The target is an acetyltransferase from Actinomycetes, a ribosomal protein N-acetylase.

Target sequence: MTTRHIEGPVALSGRSVLLREFTLADLDGVRGLVGDDRVTHFLSFTARSEEQSRELLRTIVEEARRRPRTEYYLAVTPQEQVDPTGSDKVVGITRLQRTHPHSGRLVYAIAHAYQGRGYARDAVRTVLDFAFGQLGLHRVTAAVGPDNRAGLALVERVGFTREGVLRDHVHTNGAWRDSVLYSMLAPEWRTAREA

Starting nanobody, numbered sequentially along the chain: EVQLVESGGGLVQPGGSLRLSCAASGFTFSNAFFSWVRQAPGKGLEWVADIIGRSGITYYVDSVKGRFTISRDNAKKSLYLQMNSLRAEDTAVYYCARVKNITDYHRDIDHRGQGTLVTVSS

Predicted structure:
Amino acid sequence: MTTRHIEGPVALSGRSVLLREFTLADLDGVRGLVGDDRVTHFLSFTARSEEQSRELLRTIVEEARRRPRTEYYLAVTPQEQVDPTGSDKVVGITRLQRTHPHSGRLVYAIAHAYQGRGYARDAVRTVLDFAFGQLGLHRVTAAVGPDNRAGLALVERVGFTREGVLRDHVHTNGAWRDSVLYSMLAPEWRTAREA
Amino acid sequence: EVQLVESGGGLVQPGGSLRLSCAASGFTFSNAFFSWVRQAPGKGLEWVADIIGRSGITYYVDSVKGRFTISRDNAKKSLYLQMNSLRAEDTAVYYCARVKNITDYHRDIDHRGQGTLVTVSS
Repeated sequence: MTTRHIEGPVALSGRSVLLREFTLADLDGVRGLVGDDRVTHFLSFTARSEEQSRELLRTIVEEARRRPRTEYYLAVTPQEQVDPTGSDKVVGITRLQRTHPHSGRLVYAIAHAYQGRGYARDAVRTVLDFAFGQLGLHRVTAAVGPDNRAGLALVERVGFTREGVLRDHVHTNGAWRDSVLYSMLAPEWRTAREA
Repeated sequence: EVQLVESGGGLVQPGGSLRLSCAASGFTFSNAFFSWVRQAPGKGLEWVADIIGRSGITYYVDSVKGRFTISRDNAKKSLYLQMNSLRAEDTAVYYCARVKNITDYHRDIDHRGQGTLVTVSS
């Protein structure tokens, strides 16, 4: 499969979520994600202030405009059938970073109030379809904290393969922390997407 | 039933303006993705503009940038295309479309209307 760069806007429909470009109007949703210790505990940073969240959002919007584009931050919003009011509320974030011409790194988070509804699984599956089908990547990785039991279960249920432990992978809150490295290959995704 | 109904087409002189409307029903409008596409006589479909989500991120084909504006009114469940500085090559049937996926390479249209004819002629 030929790799491609996608330079324009990206909008993707999952089963229960829609993924779209962030705008500066998404600040409240972003604050609900990166300003919440219950969410950031499993990420590589501490909870952010309002100003830090605003700066992150500005960076996200700017990265989407870079040419060539290597950062695909997409807002997770509920699918129209799940949200009958038509709310465009940001309940999560995905980040697909193109680390090499044929490889990407996936990070995701769902706001605490919206966890346990299948949004993370649907968002991850939707991003993988984009990564392998539209960008033509061969490999996507995810690094999951060993104490993040829900995250470990999710990547395994989606069909990622465990590769090992990255010792002292990240430094957060004054401590070095391990990560469990997982990967998905394009041929594996074609089989796994049916699950 | 999903319905998209275009209106506002007509005959207009070069340099003139026209506003197309699209009335939507049968689905949640506010966070759906929409495009305008057009078909000139004897040609295939050409993508014109997108509007993404409630926040209204917009994207345009180069040939219409600065002349056309896509917009939405969530309360009226309506999509619009304001067309200014019209040229003969803008003559086409214009369709509004609900799209599932938008990337540089395609718009995955899952429903479109019947179209409205725009003729730009002296």

All structures and effects here were computed, and none was confirmed by experiment.

## Mutant 1: Y59→F

The predicted effect of Y59→F, in the binder's CDR2, was strongly negative. The tyrosine had rested against target P9, and with phenylalanine the nanobody could no longer be placed reliably. Only a hydroxyl group was removed, and the proline contact does not explain why that mattered so much.

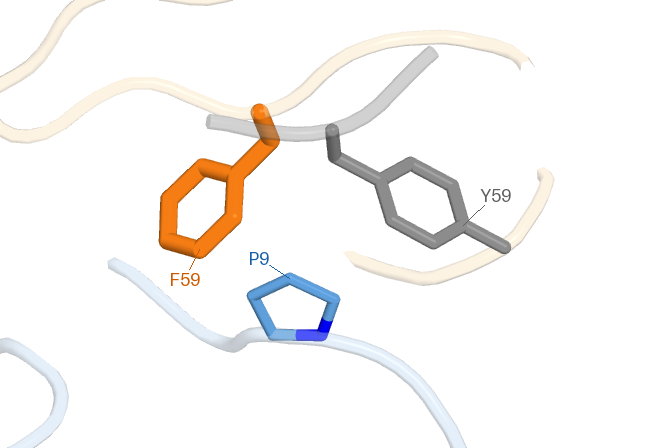
Y59→F beside target P9, with the old side chain in gray, the new one in orange and the target in blue. Throughout, dashed lines are the polar contacts of just the one model drawn; only those that persist from model to model count as bonds in the text.

## Mutant 2: CDR1 and CDR2

T28→N + N31→K + I52→W + S55→Q made a far poorer predicted binder, with no dependable binding geometry. The original residues had touched target A11, L18 and E80 and hydrogen-bonded to P78 and D88. Larger side chains may have crowded this surface, but no single change can be blamed.

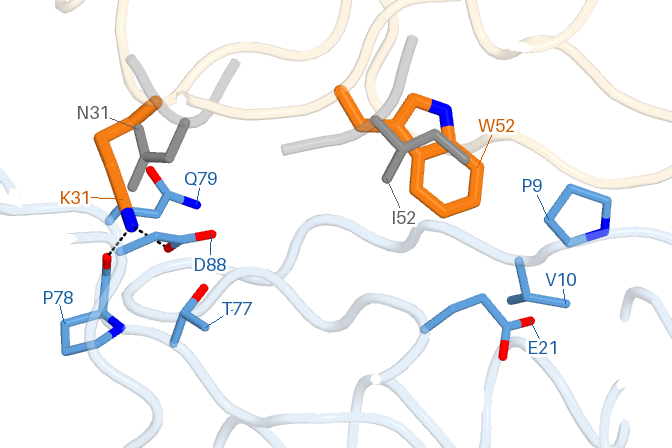
N31→K and I52→W near target P9, E21, P78 and D88.

## Mutant 3: T103→V

With T103→V in CDR3, predicted affinity was much higher, and this mutant became the running best. Valine kept threonine's place against target I6, F130 and Q134 while giving up the hydrogen bond to Q134. Next door, binder D104 gained a backbone hydrogen bond with target P9. Trading a hydroxyl for a methyl group may have suited this largely nonpolar patch and settled the loop, at least in this sequence.

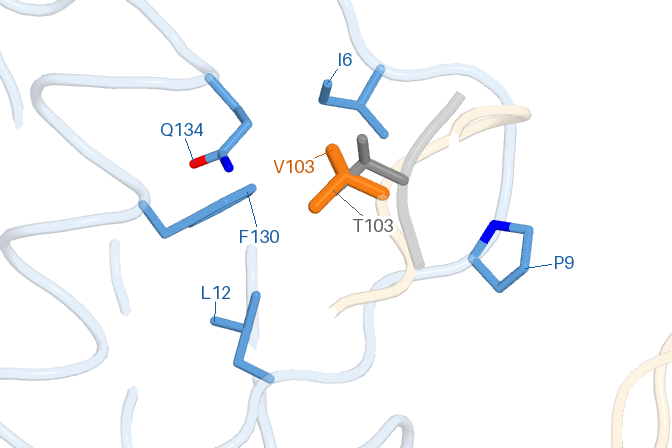
T103→V among target I6, F130 and Q134.

## Mutant 4: F33→N

F33→N in CDR1 gave a better predicted binder and was carried forward. Phenylalanine had lain across target A11, L12 and L18, whereas asparagine kept L18 and hydrogen-bonded to S13. In CDR2, hydrogen bonds to target D88 were lost as binder R54 found the backbone of target P78 and Q79. The benefit could have come from the new polar contact or from this wider rearrangement.

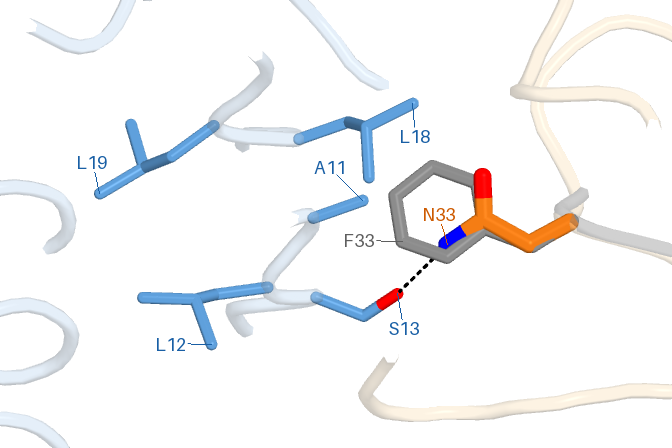
F33→N beside target A11, L12, S13 and L18.

## Mutant 5: V103→T

The reversal V103→T left predicted affinity about the same, so valine stayed. Threonine recovered its hydrogen bond to target Q134, and binder D104 lost its backbone link to target P9. Valine's large earlier advantage therefore seems to have depended on context, since the binder now carried N33.

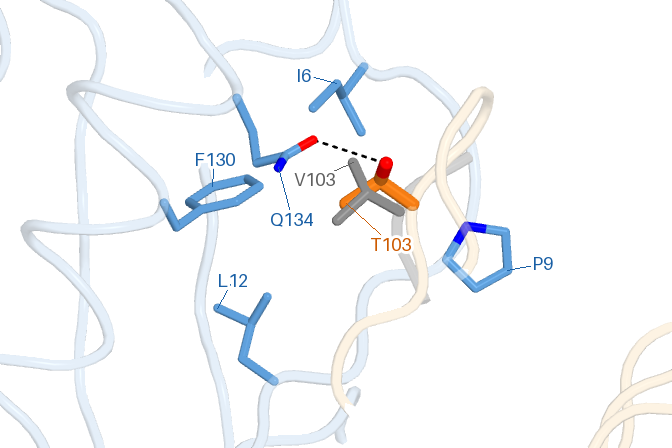
V103→T among target I6, F130 and Q134.

## Mutant 6: Y105→K

Y105→K in CDR3 had an essentially neutral predicted effect and was not kept. In the running best, tyrosine only grazed target E7, and lysine found no lasting partner. There was probably little to lose at this edge of the interface.

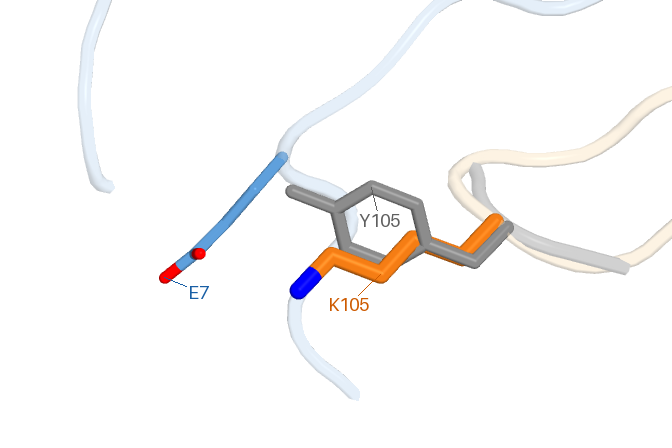
Y105→K near target E7.

## Mutant 7: I102→K

Predicted affinity was far lower with I102→K in CDR3. Lysine preserved the backbone hydrogen bond with target A11 and even touched P9. However, binder I52 left target R20, and binder R54 lost its hydrogen bonds to target P78 and Q79. A charged side chain may sit poorly beside nonpolar proline and alanine, disturbing the fit further along.

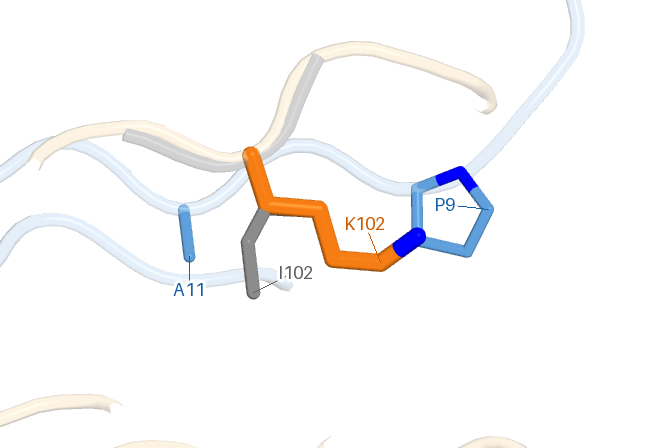
I102→K beside target P9 and A11.

## Mutant 8: CDR2 and CDR3

I52→L + V103→T + D104→T + H106→T had a strongly negative predicted effect, leaving the nanobody's placement uncertain. Binder I52 had leaned on target A11 and R20, and binder D104 had hydrogen-bonded along the target backbone from E7 to P9. These positions are the likelier suspects, because V103→T alone was neutral and binder H106 had no regular contact.

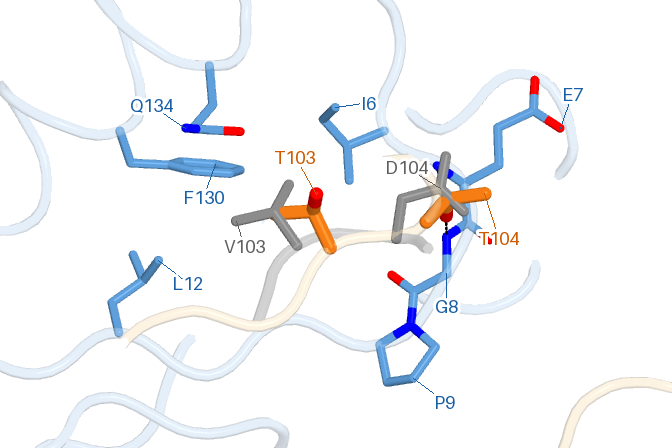
D104→T and V103→T near target I6, E7, G8, P9 and F130.

## Mutant 9: all three loops

S30→Y + I57→L + V99→L + D104→F produced a comparable predicted binder, and the running best stood. Binder Y30 reached target E80, Q81 and G86, while binder F104 spread onto target V10, Y72, F130 and L135. Meanwhile, hydrogen bonds to target E7, G8, S13, P78 and Q79 disappeared. The added packing may simply have offset the lost polar contacts.

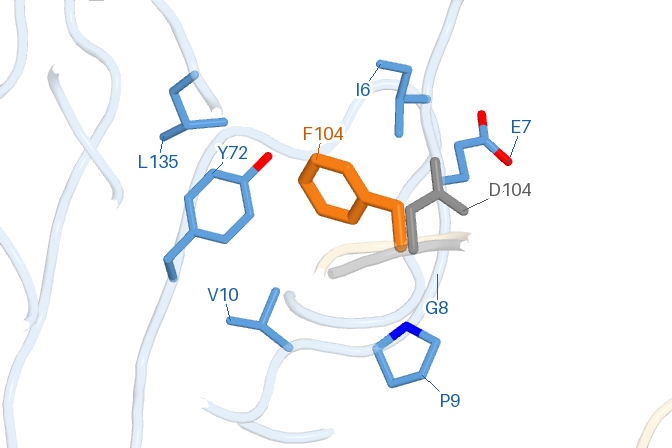
D104→F among target I6, V10, Y72 and L135.

## Mutant 10: positions 34, 53, 104 and 108

For F34→M + G53→A + D104→Y + D108→T, predicted affinity was much lower. Tyrosine kept the backbone link to target P9 but lost aspartate's contact with I6 and its hydrogen bonds to E7 and G8. It also missed the nonpolar residues that phenylalanine had reached. The other changed positions made little or no contact, which points toward position 104 without isolating it.

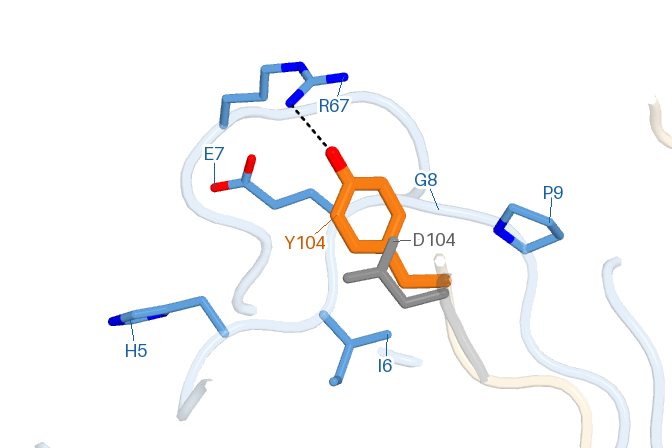
D104→Y near target I6, E7, G8 and P9.

## Mutant 11: positions 30, 33, 54 and 101

S30→G + N33→F + R54→G + N101→D was a poorer predicted binder. Removing the arginine cost hydrogen bonds to target P78 and Q79 and packing against Q81, S87 and D88. Binder F33 undid an earlier gain, while binder D101 kept asparagine's contacts with target L12 and S13. Positions 33 and 54 are thus both plausible causes.

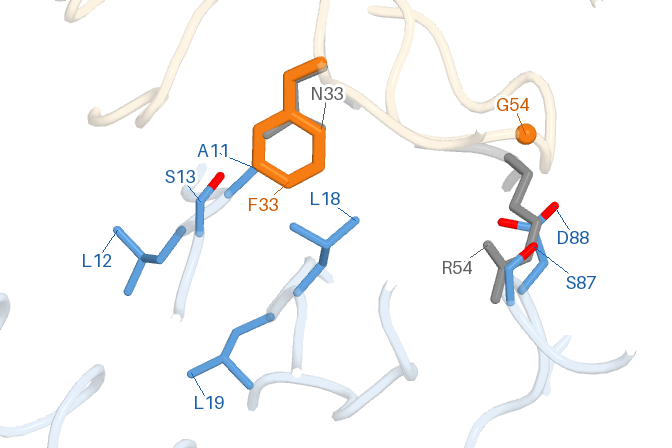
R54→G and N33→F near target A11, S13, L18 and D88.

## Mutant 12: Y59→K

Y59→K lowered predicted affinity sharply. Lysine still lay against target P9, although binder R54 lost its hydrogen bond to target Q79 and binder S55 moved from target R20 to D88. Merely touching the proline was apparently not enough. Taken with the phenylalanine result, this suggests that tyrosine's ring and hydroxyl may work together.

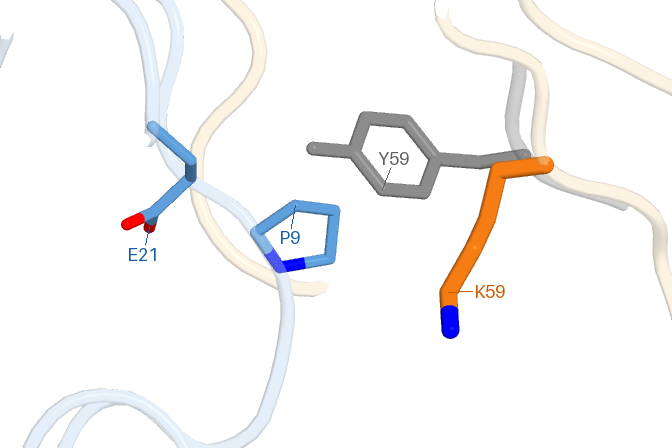
Y59→K beside target P9 and E21.

## Mutant 13: N31→D

The predicted effect of N31→D in CDR1 was negligible, and asparagine stayed. Aspartate kept the contact with target Q79 and added hydrogen bonds to the backbone of E80 and Q81. It also brought a negative charge close to that of target E80, so repulsion may have cancelled the gain.

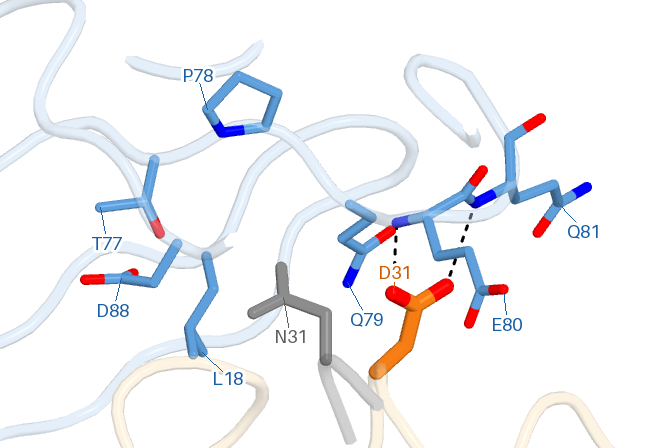
N31→D beside target Q79, E80 and Q81.

## Mutant 14: positions 34, 53, 104 and 105

F34→M + G53→A + D104→G + Y105→K had a positive predicted effect, and the whole set entered the running best. Glycine shed aspartate's contacts with target I6, E7 and G8 but kept the backbone hydrogen bond with P9. Binder I102 settled against target P9 and A11, although binder N33 lost its hydrogen bond to target S13.

Mutant 10 shared the changes at 34 and 53, so the gap between these mutants arose in CDR3. Glycine's flexibility may have let the loop lie closer to the target, but that change was never tested alone.

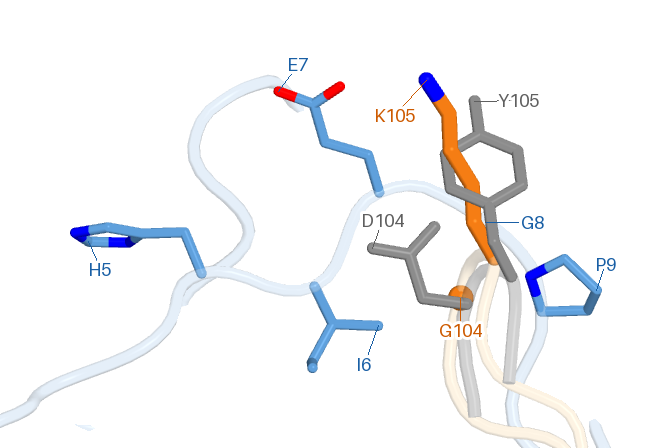
D104→G and Y105→K near target I6, E7, G8 and P9.

## Mutant 15: positions 57, 59, 101 and 104

I57→Y + Y59→M + N101→Q + G104→H gave a much poorer predicted binder with no trustworthy pose. Every replaced residue had been engaged: I57 with target R20 and T23, N101 with target L12 and S13, and Y59 and G104 with target P9. Losing Y59 might have been sufficient, judging by the single changes there.

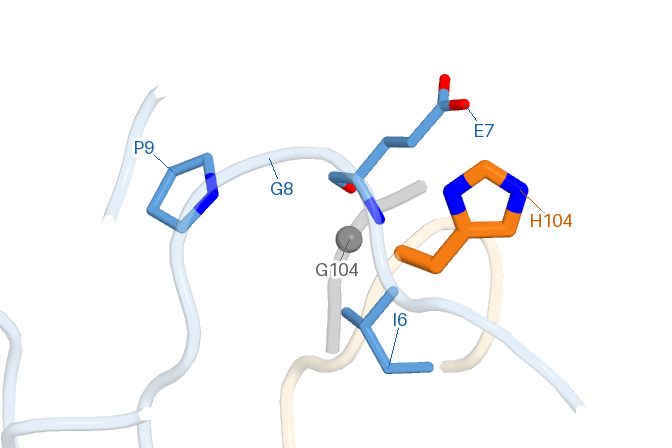
G104→H near target I6, E7, G8 and P9.

## Mutant 16: N31→T

Predicted affinity barely moved with N31→T, which was not adopted. Threonine rested on target Q79 as asparagine had. With aspartate also tolerated, this position appeared to accept several small polar side chains.

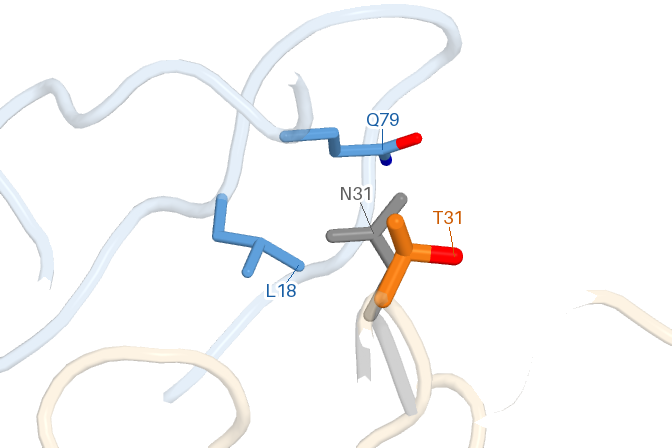
N31→T beside target L18 and Q79.

## Mutant 17: Y59→R

Y59→R led to far lower predicted affinity. Arginine maintained the contact with target P9, but binder S55 and I57 came away from target R20, and binder R54 from target D88. As with lysine, a long cationic chain seemed unable to support CDR2 the way tyrosine did.

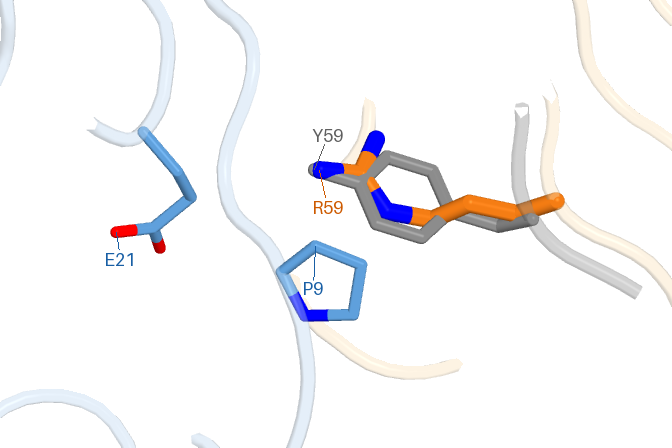
Y59→R beside target P9 and E21.

## The final design

The overall best was mutant 14, carrying F33→N + F34→M + G53→A + T103→V + D104→G + Y105→K. It was a far better predicted binder than the starting nanobody, with a confidently modelled interface.

Final sequence: EVQLVESGGGLVQPGGSLRLSCAASGFTFSNANMSWVRQAPGKGLEWVADIIARSGITYYVDSVKGRFTISRDNAKKSLYLQMNSLRAEDTAVYYCARVKNIVGKHRDIDHRGQGTLVTVSS

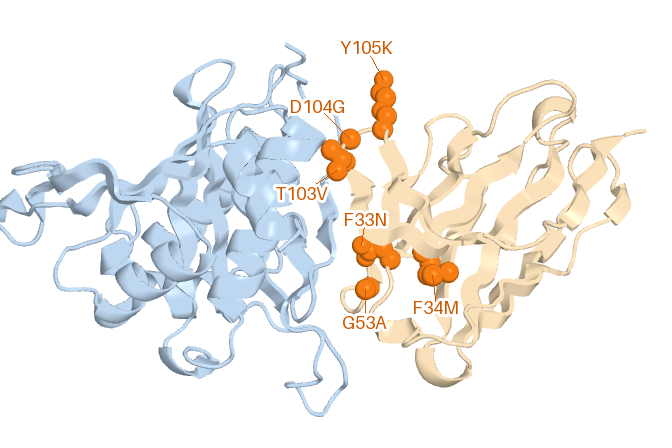
The final complex, with the target in pale blue, the binder in pale orange and side chains that differ from the start as orange spheres.

## What this target wants

The predictions favor a CDR3 that pairs its backbone with the target's, through binder K100, I102 and G104 opposite target S13, A11 and P9. Alongside, binder N101 engages target L12 and S13. Position 102 suits nonpolar isoleucine, and 103 a small branched residue against target I6, F130 and Q134, where valine matched or beat threonine. Glycine at 104 belonged to the best combination, whereas no combination with a bulky residue there brought a gain.

In CDR2, the predictions favor tyrosine at 59 against target P9. The best design also retained isoleucines at 52 and 57 on target R20, and arginine at 54 reaching target Q79 and D88. Elsewhere in the binder, asparagine was preferred to phenylalanine at 33, and positions 31 and 105 were tolerant.

The clearest things to avoid are replacing binder Y59, even with phenylalanine, and putting lysine at 102. Extra contacts alone did not guarantee higher predicted affinity.